# Shaping a nanobody against a DNA-binding protein

The target, a DNA-binding protein or one domain of it: MHSPCRSRAMVAVLNPLALTERLRVPDRTILSPSAMAGLLDLSQQELAELAGVHRNSLRVHPESPRVQDLLRNLSRLLVAMAQIQPDERQLVFHLKNTPIPAFEFATLLEVVKQGRTDDALTYLRTVAAGAAG

The starting nanobody: QVQLQESGGGLVQAGGSLRLSCAASGITDSNYFMAWYRQTPGKQRERIAIIFDPDKMHYVDSVKGRFTISRDDAKNTMYLQMNSLIPEDTAVYYCNLNNDSSIFGDSFWGRGTQVTVSS

The two are predicted to dock like this:
């Protein structure tokens, strides 16, 4: 059983390797939709909507390009956010809930759904540098 | 430690009004922002209004035009004026504060105040 209370400094600092291994399907090179949904506290339906697929596709075809592209984009976003907010719980809260004026009050999760992950990453780099405030 | 105290909830008839208040104490960062969330049994807590500063606010569609968020920086108090209330507004209302100028600060919560709208 994975404990959400493991957000101490080492666990809360999300680096690409640690996150990838946490999310990887055992013995395969693909990312797990279920592991991502668990990390973000999303239902299967919510994750499917982000990917633009039916929820059965997450179970039956987790390796599909649409699903894997979403999971990689979310992983990149999580790593970038961790540079600013290392606490996993706070990070996930803001990803899901905090509307951003620069994105017409969309949350970062909504920006990913719009296919604008690179815009979100550029924004996070600016915030991390302290230029945007 | 940031602490938040909601007040102003209660029972009101449909079409009526309530004003919620959230008094904040222990704020150490001048660049905080605040929001109101609500939760009905069996559902996830939802953001309904957010205020970044006295002139920058955002509302979800279901409350736009009926609810007004505001804040008094001298009193560190946020308000929610709720007009034209309907039974679907029945929920526990939570005050939320985020203590960093960035959208990624630590998040703090009040205990909630019940609003019940009778038909």
């Amino acid at each position: 059983m994975h404990s959400p209370c493991r957000s101490r400094a080492m666990v809360a600092v999300l680096n690409p390797l640690a996150l990838t291994e946490r999310l990887r399907v055992p013995d395969r090179t693909i990312l797990s939709p279920s592991a991502m949904a668990g990390l973000l506290d999303l239902s299967q339906q919510e994750l499917a909507e982000l990917a633009g697929v039916h929820r059965n596709s997450l179970r039956v075809h987790p390796e599909s390009p649409r699903v894997q592209d979403l999971l990689r984009n979310l992983s990149r976003l999580l790593v970038a956010m961790a540079q600013i907010q290392p606490d996993e719980r706070q990070l996930v809260f803001h990803l899901k809930n905090t509307p951003i004026p620069a994105f017409e009050f969309a949350t970062l999760l909504e920006v990913v759904k719009q296919g604008r992950t690179d815009d979100a990453l550029t924004y996070l780099r600016t915030v991390a540098a302290g230029a945007a405030g | 430690q940031v602490q938040l105290q909601e007040s102003g909830g209660g029972l009101v008839q449909a079409g009526g009004s309530l004003r919620l208040s959230c008094a904040a104490s222990g704020i150490t960062d001048s660049n905080y922002f605040m929001a109101w969330y609500r939760q009905t049994p069996g559902k996830q807590r939802e953001r309904i209004a957010i205020i970044f500063d006295p002139d920058k606010m955002h509302y979800v569609d279901s409350v736009k035009g009926r609810f007004t968020i505001s804040r008094d920086d001298a009193k560190n108090t946020m308000y929610l004026q709720m007009n034209s209330l309907i039974p679907e507004d029945t929920a526990v209302y939570y005050c939320n504060l985020n203590n960093d100028s960035s959208i990624f600060g630590d998040s703090f919560w009040g205990r909630g105040t019940q609003v019940t709208v009778s038909s």

The target site combines helical residues, including M81, I84, Q90, F93, H94, N97 and L124, with loop residues such as Q85, T98, P99 and F105. It offers nonpolar surfaces interspersed with hydrogen-bonding groups. Numbering runs sequentially along each chain, without an antibody scheme.

All structures here are modelled, and every outcome is a prediction from scoring them, not a measurement. Each mutant is made from and compared with the incumbent, the best design so far. Mutations always belong to the binder.

## CDR2 and CDR3 across the site

Q: What do F52→Y in CDR2 and F104→Y and S107→P in CDR3 do?

A: The mutant ranks far lower than the starting design. Binder F52 originally lies against target P101 and F105, F104 sits in a largely nonpolar pocket that includes target M81, I84 and L124, and the S107 backbone hydrogen-bonds to target Q90. The mutant cannot be placed reliably. Burying a hydroxyl or constraining the backbone with proline could each be costly.

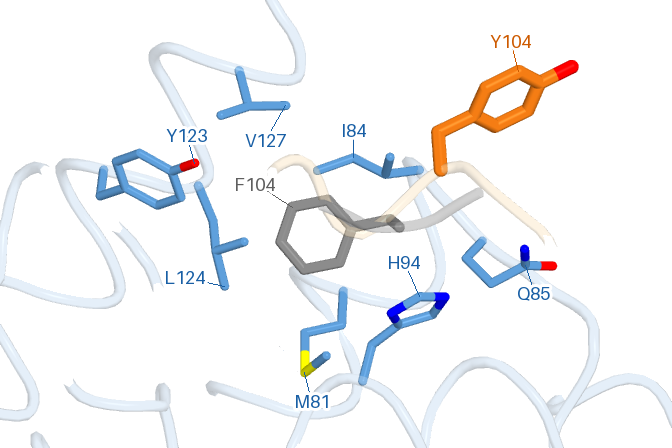
F104→Y near target M81, I84, H94 and L124, with the old side chain gray, the new one orange and target residues blue. Each close-up shows one of several predicted models, with close polar atoms joined by dashes; the discussion ignores those that don't recur across predictions.

Q: How does CDR2 respond to I50→V with H58→M?

A: This pair is far inferior by the score. In the incumbent, I50 touches target P99 and H58 touches target F105. No dependable pose emerges, but valine's shorter reach and methionine's lack of a ring might weaken that packing.

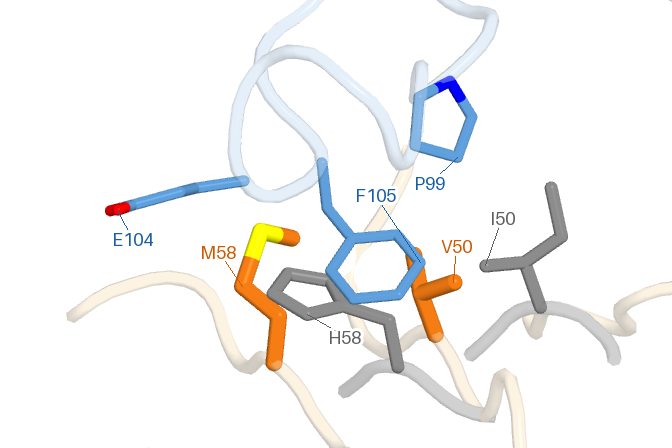
I50→V and H58→M beside target P99, E104 and F105.

Q: What follows from I103→M and S107→R in CDR3?

A: The design ranks far lower. Binder I103 rests against target T98 and I100, and S107 against target F93. Both replacements are flexible, and arginine brings charge to an aromatic surface. They may fit poorly, though their positions are uncertain.

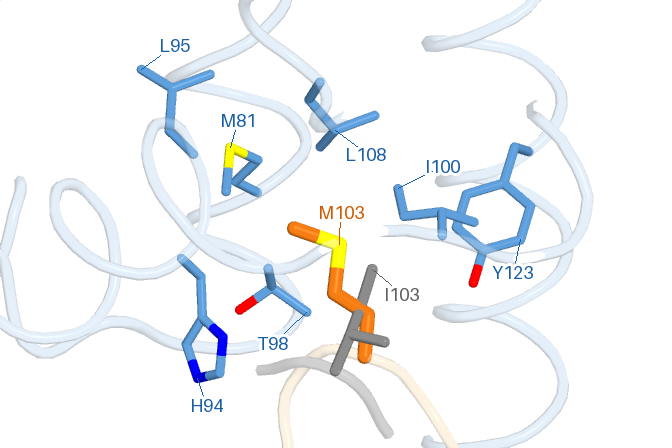
I103→M among target H94, T98, I100 and Y123.

Q: And N96→R with I103→A, also in CDR3?

A: By the score, the mutant is far inferior. Binder N96 only grazes target F93, and a bulky arginine may crowd it. Alanine removes most of the side chain that meets target T98 and I100. Without a trustworthy pose, both explanations are tentative.

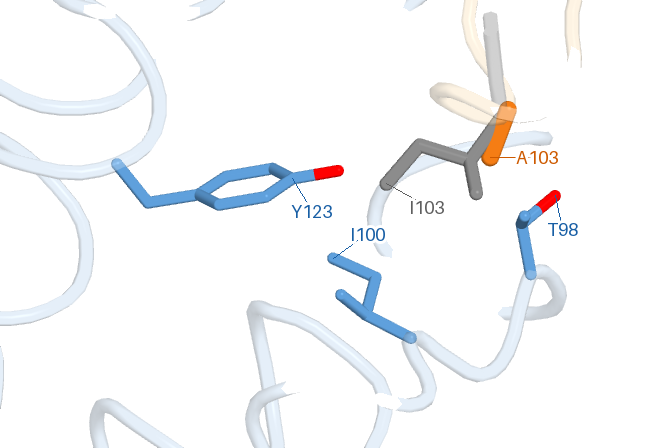
I103→A beside target T98, I100 and Y123.

Q: How does CDR3 fare with I103→V, D106→P and S107→F?

A: It ranks lower. The new arrangement is uncertain, but proline cannot reproduce the side-chain hydrogen bond from binder D106 to target Q85. Valine also trims the side chain near target I100 while phenylalanine adds bulk near target F93, so no single cause is isolated.

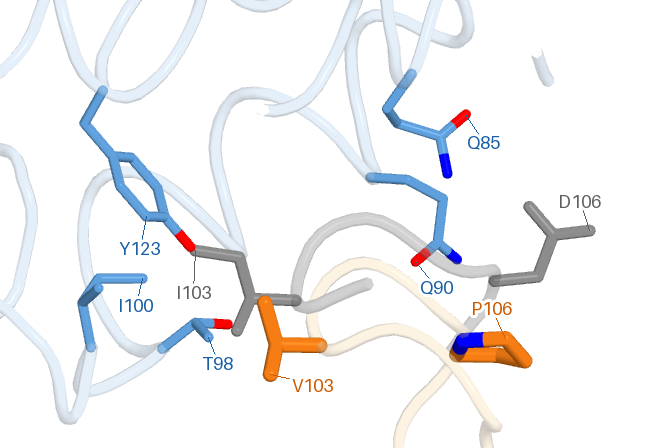
I103→V and D106→P with target Q85, Q90, T98 and I100.

Q: What happens with I50→F in CDR2 and S107→E in CDR3?

A: The result is inferior by the score. A larger side chain replaces the one meeting target P99, and a negative charge replaces the serine beside target F93. Crowding or the cost of stripping water from glutamate might matter, but the modelled placement is unreliable.

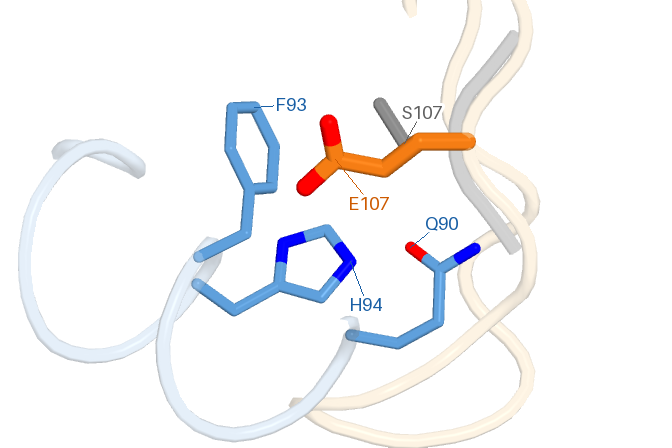
S107→E laid onto the incumbent's pose, near target Q90, F93 and H94.

Q: What about the CDR3 neighbours G105→P and D106→E?

A: Together they rank far lower, and the starting design remains the incumbent. Its G105 backbone hydrogen-bonds to target H94, and its D106 to target Q85. The mutant has no convincing pose. Proline removes a backbone NH and glycine's flexibility, which may distort this stretch.

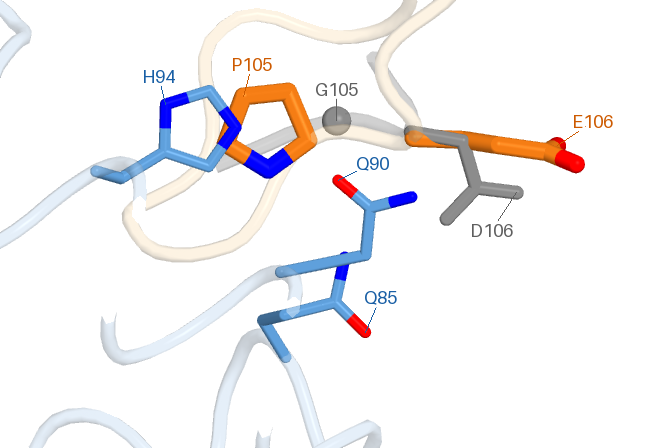
G105→P and D106→E laid onto the incumbent's pose, near target Q85, Q90 and H94.

## Around the target's Q90–H94 helix face

Q: What is the effect of F33→Y in CDR1 and S107→Y in CDR3?

A: This mutant ranks higher and becomes the incumbent. Binder Y107 keeps the backbone hydrogen bond to target Q90 and now lies against both Q90 and F93, plausibly covering the helix better than serine. Position 33 goes from packing against target T98 to merely brushing it and H94.

Elsewhere, binder N98 gains a hydrogen bond to target H94, the G105 backbone gains one to target Q85, and F104 reaches target I100. The contacts suggest a role for Y107, but neither mutation is tested alone.

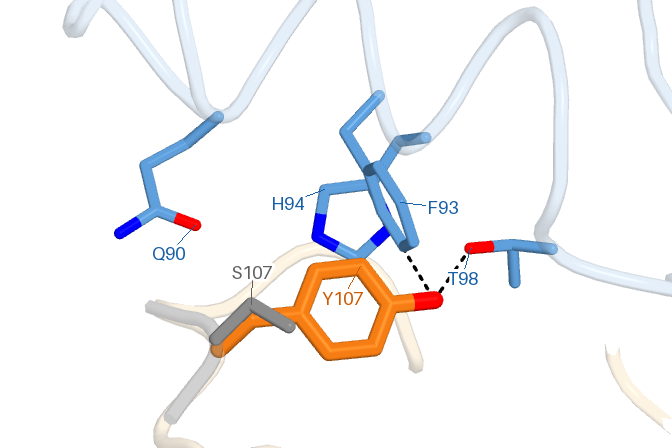
S107→Y beside target Q90, F93, H94 and T98.

Q: Where do N98→V, G105→V and Y107→H leave CDR3?

A: The mutant is inferior to the new incumbent by the score. Binder V98 loses the hydrogen bond to target H94, and V105 loses the backbone bonds to target Q85 and H94. H107 meets target H94 instead of Q90 and F93, and binder D106 releases target Q85. New hydrogen bonds, from binder Y33 to the target P99 backbone and binder Q44 to target D41, apparently do not compensate.

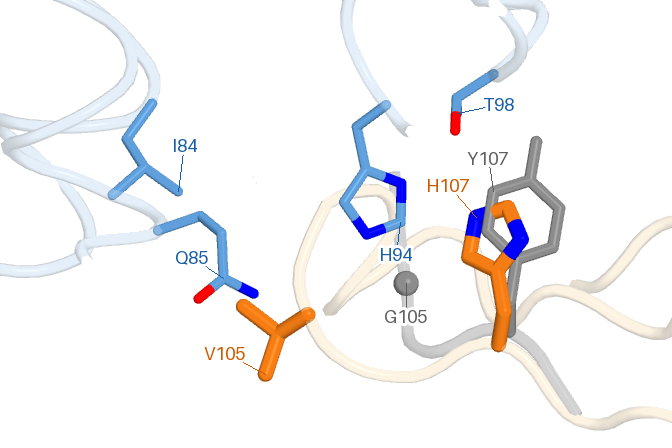
Y107→H and G105→V near target I84, Q85, H94 and T98, with the old binder laid onto the new pose.

## The target's T98–F105 loop and its surroundings

Q: What comes of M34→P in CDR1, D53→T in CDR2 and I103→V in CDR3?

A: The mutant is far superior by the score, and all three mutations carry forward. Binder T53 meets target F105, whereas aspartate had no lasting contact; a neutral, methyl-bearing side chain plausibly suits that ring better. Position 34 makes no steady contact before or after, though proline might shape CDR1. V103 gives up target I100 and only skims V127.

Binder Y33 now lies against target P99 and F105, and framework Y37 hydrogen-bonds to target N97. Binder Y37, R47 and F52 lose contact with target F93, P99 and P101, respectively. The gain may reflect this broader resettling. I103→V also appears in an earlier, lower-ranked mutant, so it does not ensure improvement.

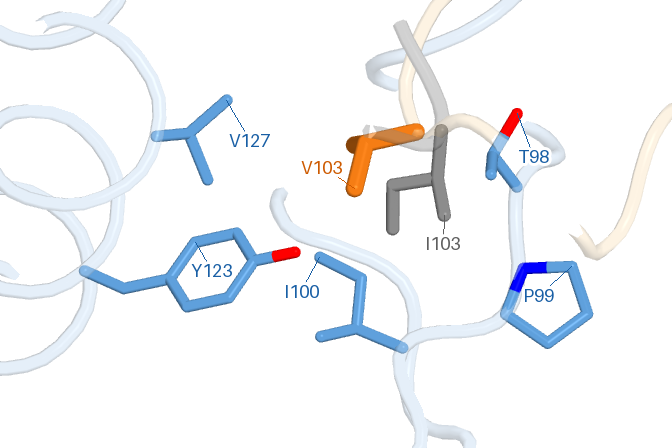
I103→V with target T98, I100, Y123 and V127.

Q: How do F52→L in CDR2 and N98→L and G105→A in CDR3 compare?

A: They rank far lower. In this incumbent, N98 touches target F93 and hydrogen-bonds to target T98. Leucine keeps F93 and adds target P99, but cannot form that bond. Binder L52 still meets target P99 and F105, and A105 retains the backbone bond to target H94. The lost bond may contribute, but the contacts hardly explain so large a drop.

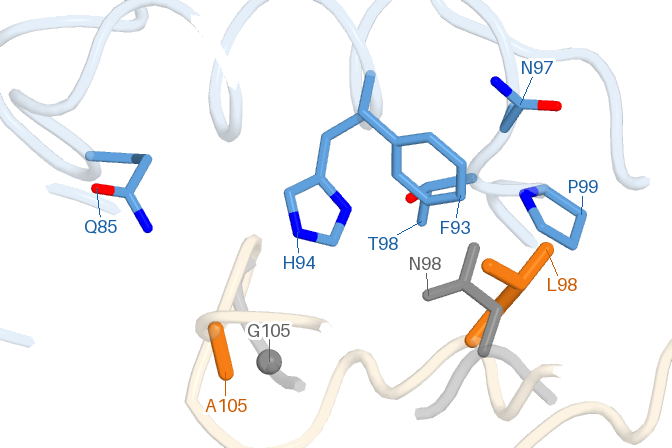
N98→L and G105→A near target F93, H94, T98 and P99.

Q: What do the small CDR3 mutations S102→G and G105→A do?

A: They leave the design far inferior by the score. Binder A105 loses the backbone bond to target H94, while position 102 gains only glancing contacts. The pose shifts, separating binder Y37 from target N97 and binder N98 from target F93, despite new hydrogen bonds to target Y123 and T98. Relocating a glycine may change the loop's preferred shape.

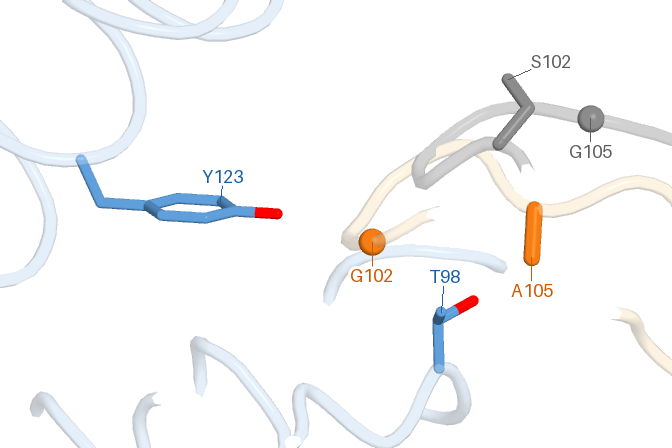
G105→A and S102→G with target T98 and Y123.

## The M81–I84 pocket and the aromatic surfaces

Q: What results from F52→I in CDR2 with F104→T in CDR3?

A: The mutant ranks far lower. Binder F104 contacts target M81, I84, Q85, H94 and L124, whereas threonine reaches only I84. Binder V103 moves against part of that pocket. I52 keeps target P99 and F105, although binder K56 loses F105. A small polar side chain probably fills the pocket poorly, but its effect is not isolated.

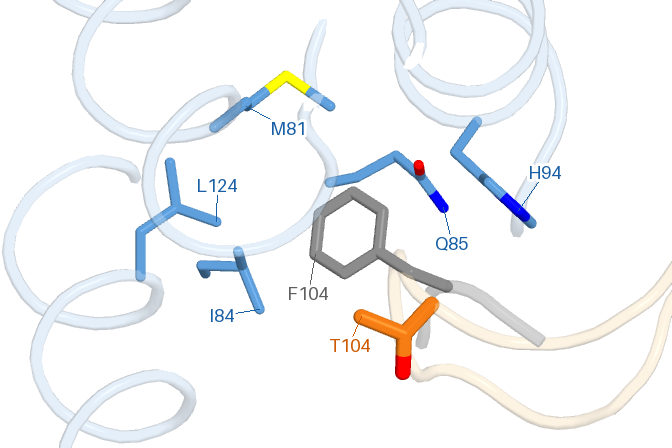
F104→T among target M81, I84, Q85, H94 and L124.

Q: How about I50→Y in CDR2 with N96→E and Y107→R in CDR3?

A: By the score, this combination is far inferior. Binder I50 and N96 only brush target P99 and F93, respectively, while Y107 covers target Q90, F93 and H94. No reliable pose results. Removing that ring and introducing charges near target F93 may be unfavorable.

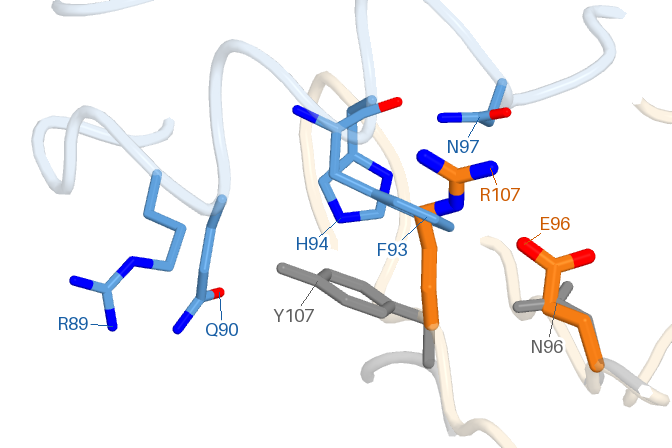
Y107→R and N96→E laid onto the incumbent's pose, near target R89, Q90, F93 and H94.

Q: What if F52→L and N98→L come with D100→T in CDR3?

A: The design ranks far lower. Binder L52 keeps its partners, but L98 trades target F93 and the T98 hydrogen bond for P99, which binder T100 just grazes. The binder shifts, so its Y33 leaves target P99 and its Y37 leaves target N97. A new bond from binder Y107 to target T98 seems insufficient. Because the two leucines always appear together, their effects cannot be separated.

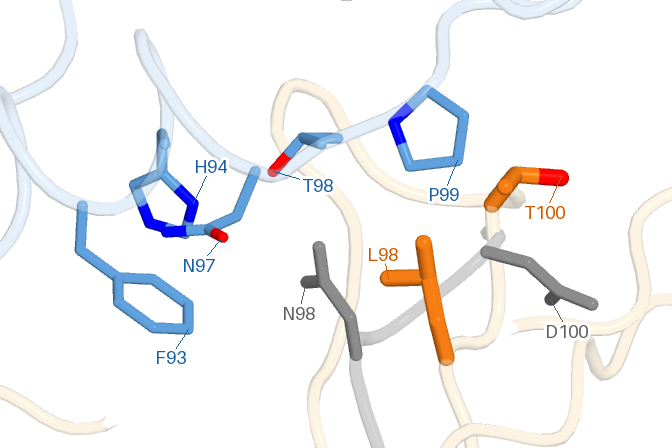
N98→L and D100→T beside target F93, N97, T98 and P99.

Q: How do Y33→F in CDR1 and F52→M and K56→W in CDR2 fare?

A: They are far inferior by the score. All three original residues touch target F105, and Y33 and F52 also meet target P99. The mutant's placement is unresolved. Its side chains are more hydrophobic overall, suggesting that this patch needs a particular shape as well as nonpolar surface.

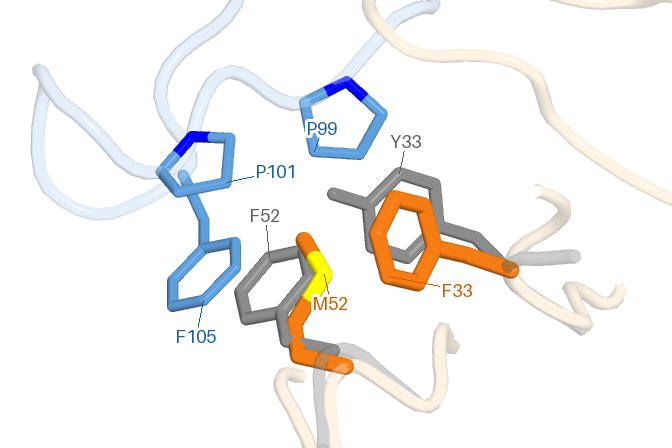
Y33→F and F52→M laid onto the incumbent's pose, near target P99, P101 and F105.

Q: What happens with T53→R in CDR2 and F104→L and Y107→L in CDR3?

A: This mutant ranks far lower. The mutations alter side chains facing target F105, the M81–I84 pocket and the Q90–H94 helix face at once, and no credible pose emerges. Leucines may be too small to replace the rings, and arginine may be too large for threonine's place.

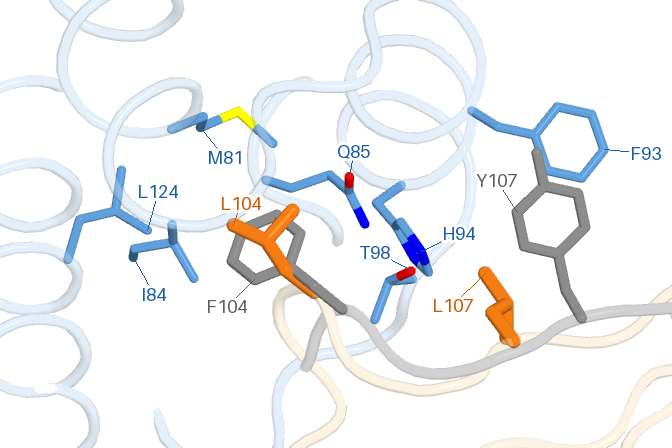
F104→L and Y107→L among target M81, I84, F93, H94 and L124.

## The whole interface

The best design carries F33→Y, M34→P, D53→T, I103→V and S107→Y. It ranks far higher than the start, and its interface is predicted with confidence.

Its sequence: QVQLQESGGGLVQAGGSLRLSCAASGITDSNYYPAWYRQTPGKQRERIAIIFTPDKMHYVDSVKGRFTISRDDAKNTMYLQMNSLIPEDTAVYYCNLNNDSSVFGDYFWGRGTQVTVSS

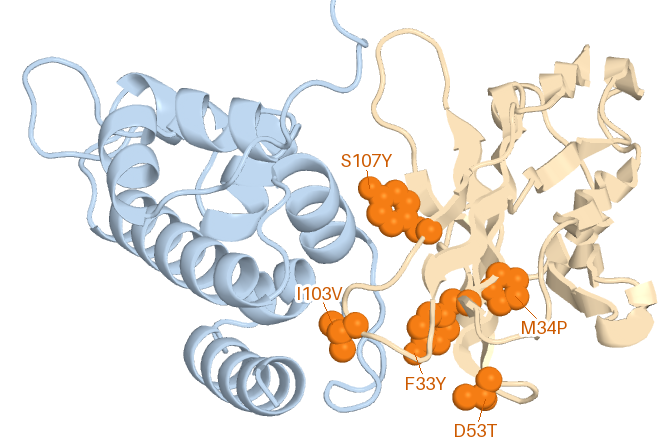
The final complex, with the target pale blue, the binder pale orange and side chains that differ from the start as orange spheres.

The predictions favor aromatic side chains on three target surfaces: binder F104 in the pocket of M81, I84 and L124; binder Y107 and framework W109 around F93; and binder Y33 and F52 over P99 and F105. Binder T53, small and neutral, joins K56 against target F105.

They also favor polar groups between these patches, with binder Y37 hydrogen-bonding to target N97, binder N98 to target T98, and the backbone of a flexible G105 to target H94.

Since mutations come in groups, the cautions are inferences. The predictions disfavor designs that replace binder F52 or F104, even conservatively, give position 105 a side chain, make position 98 nonpolar, or put charge at 96 or 107 beside target F93.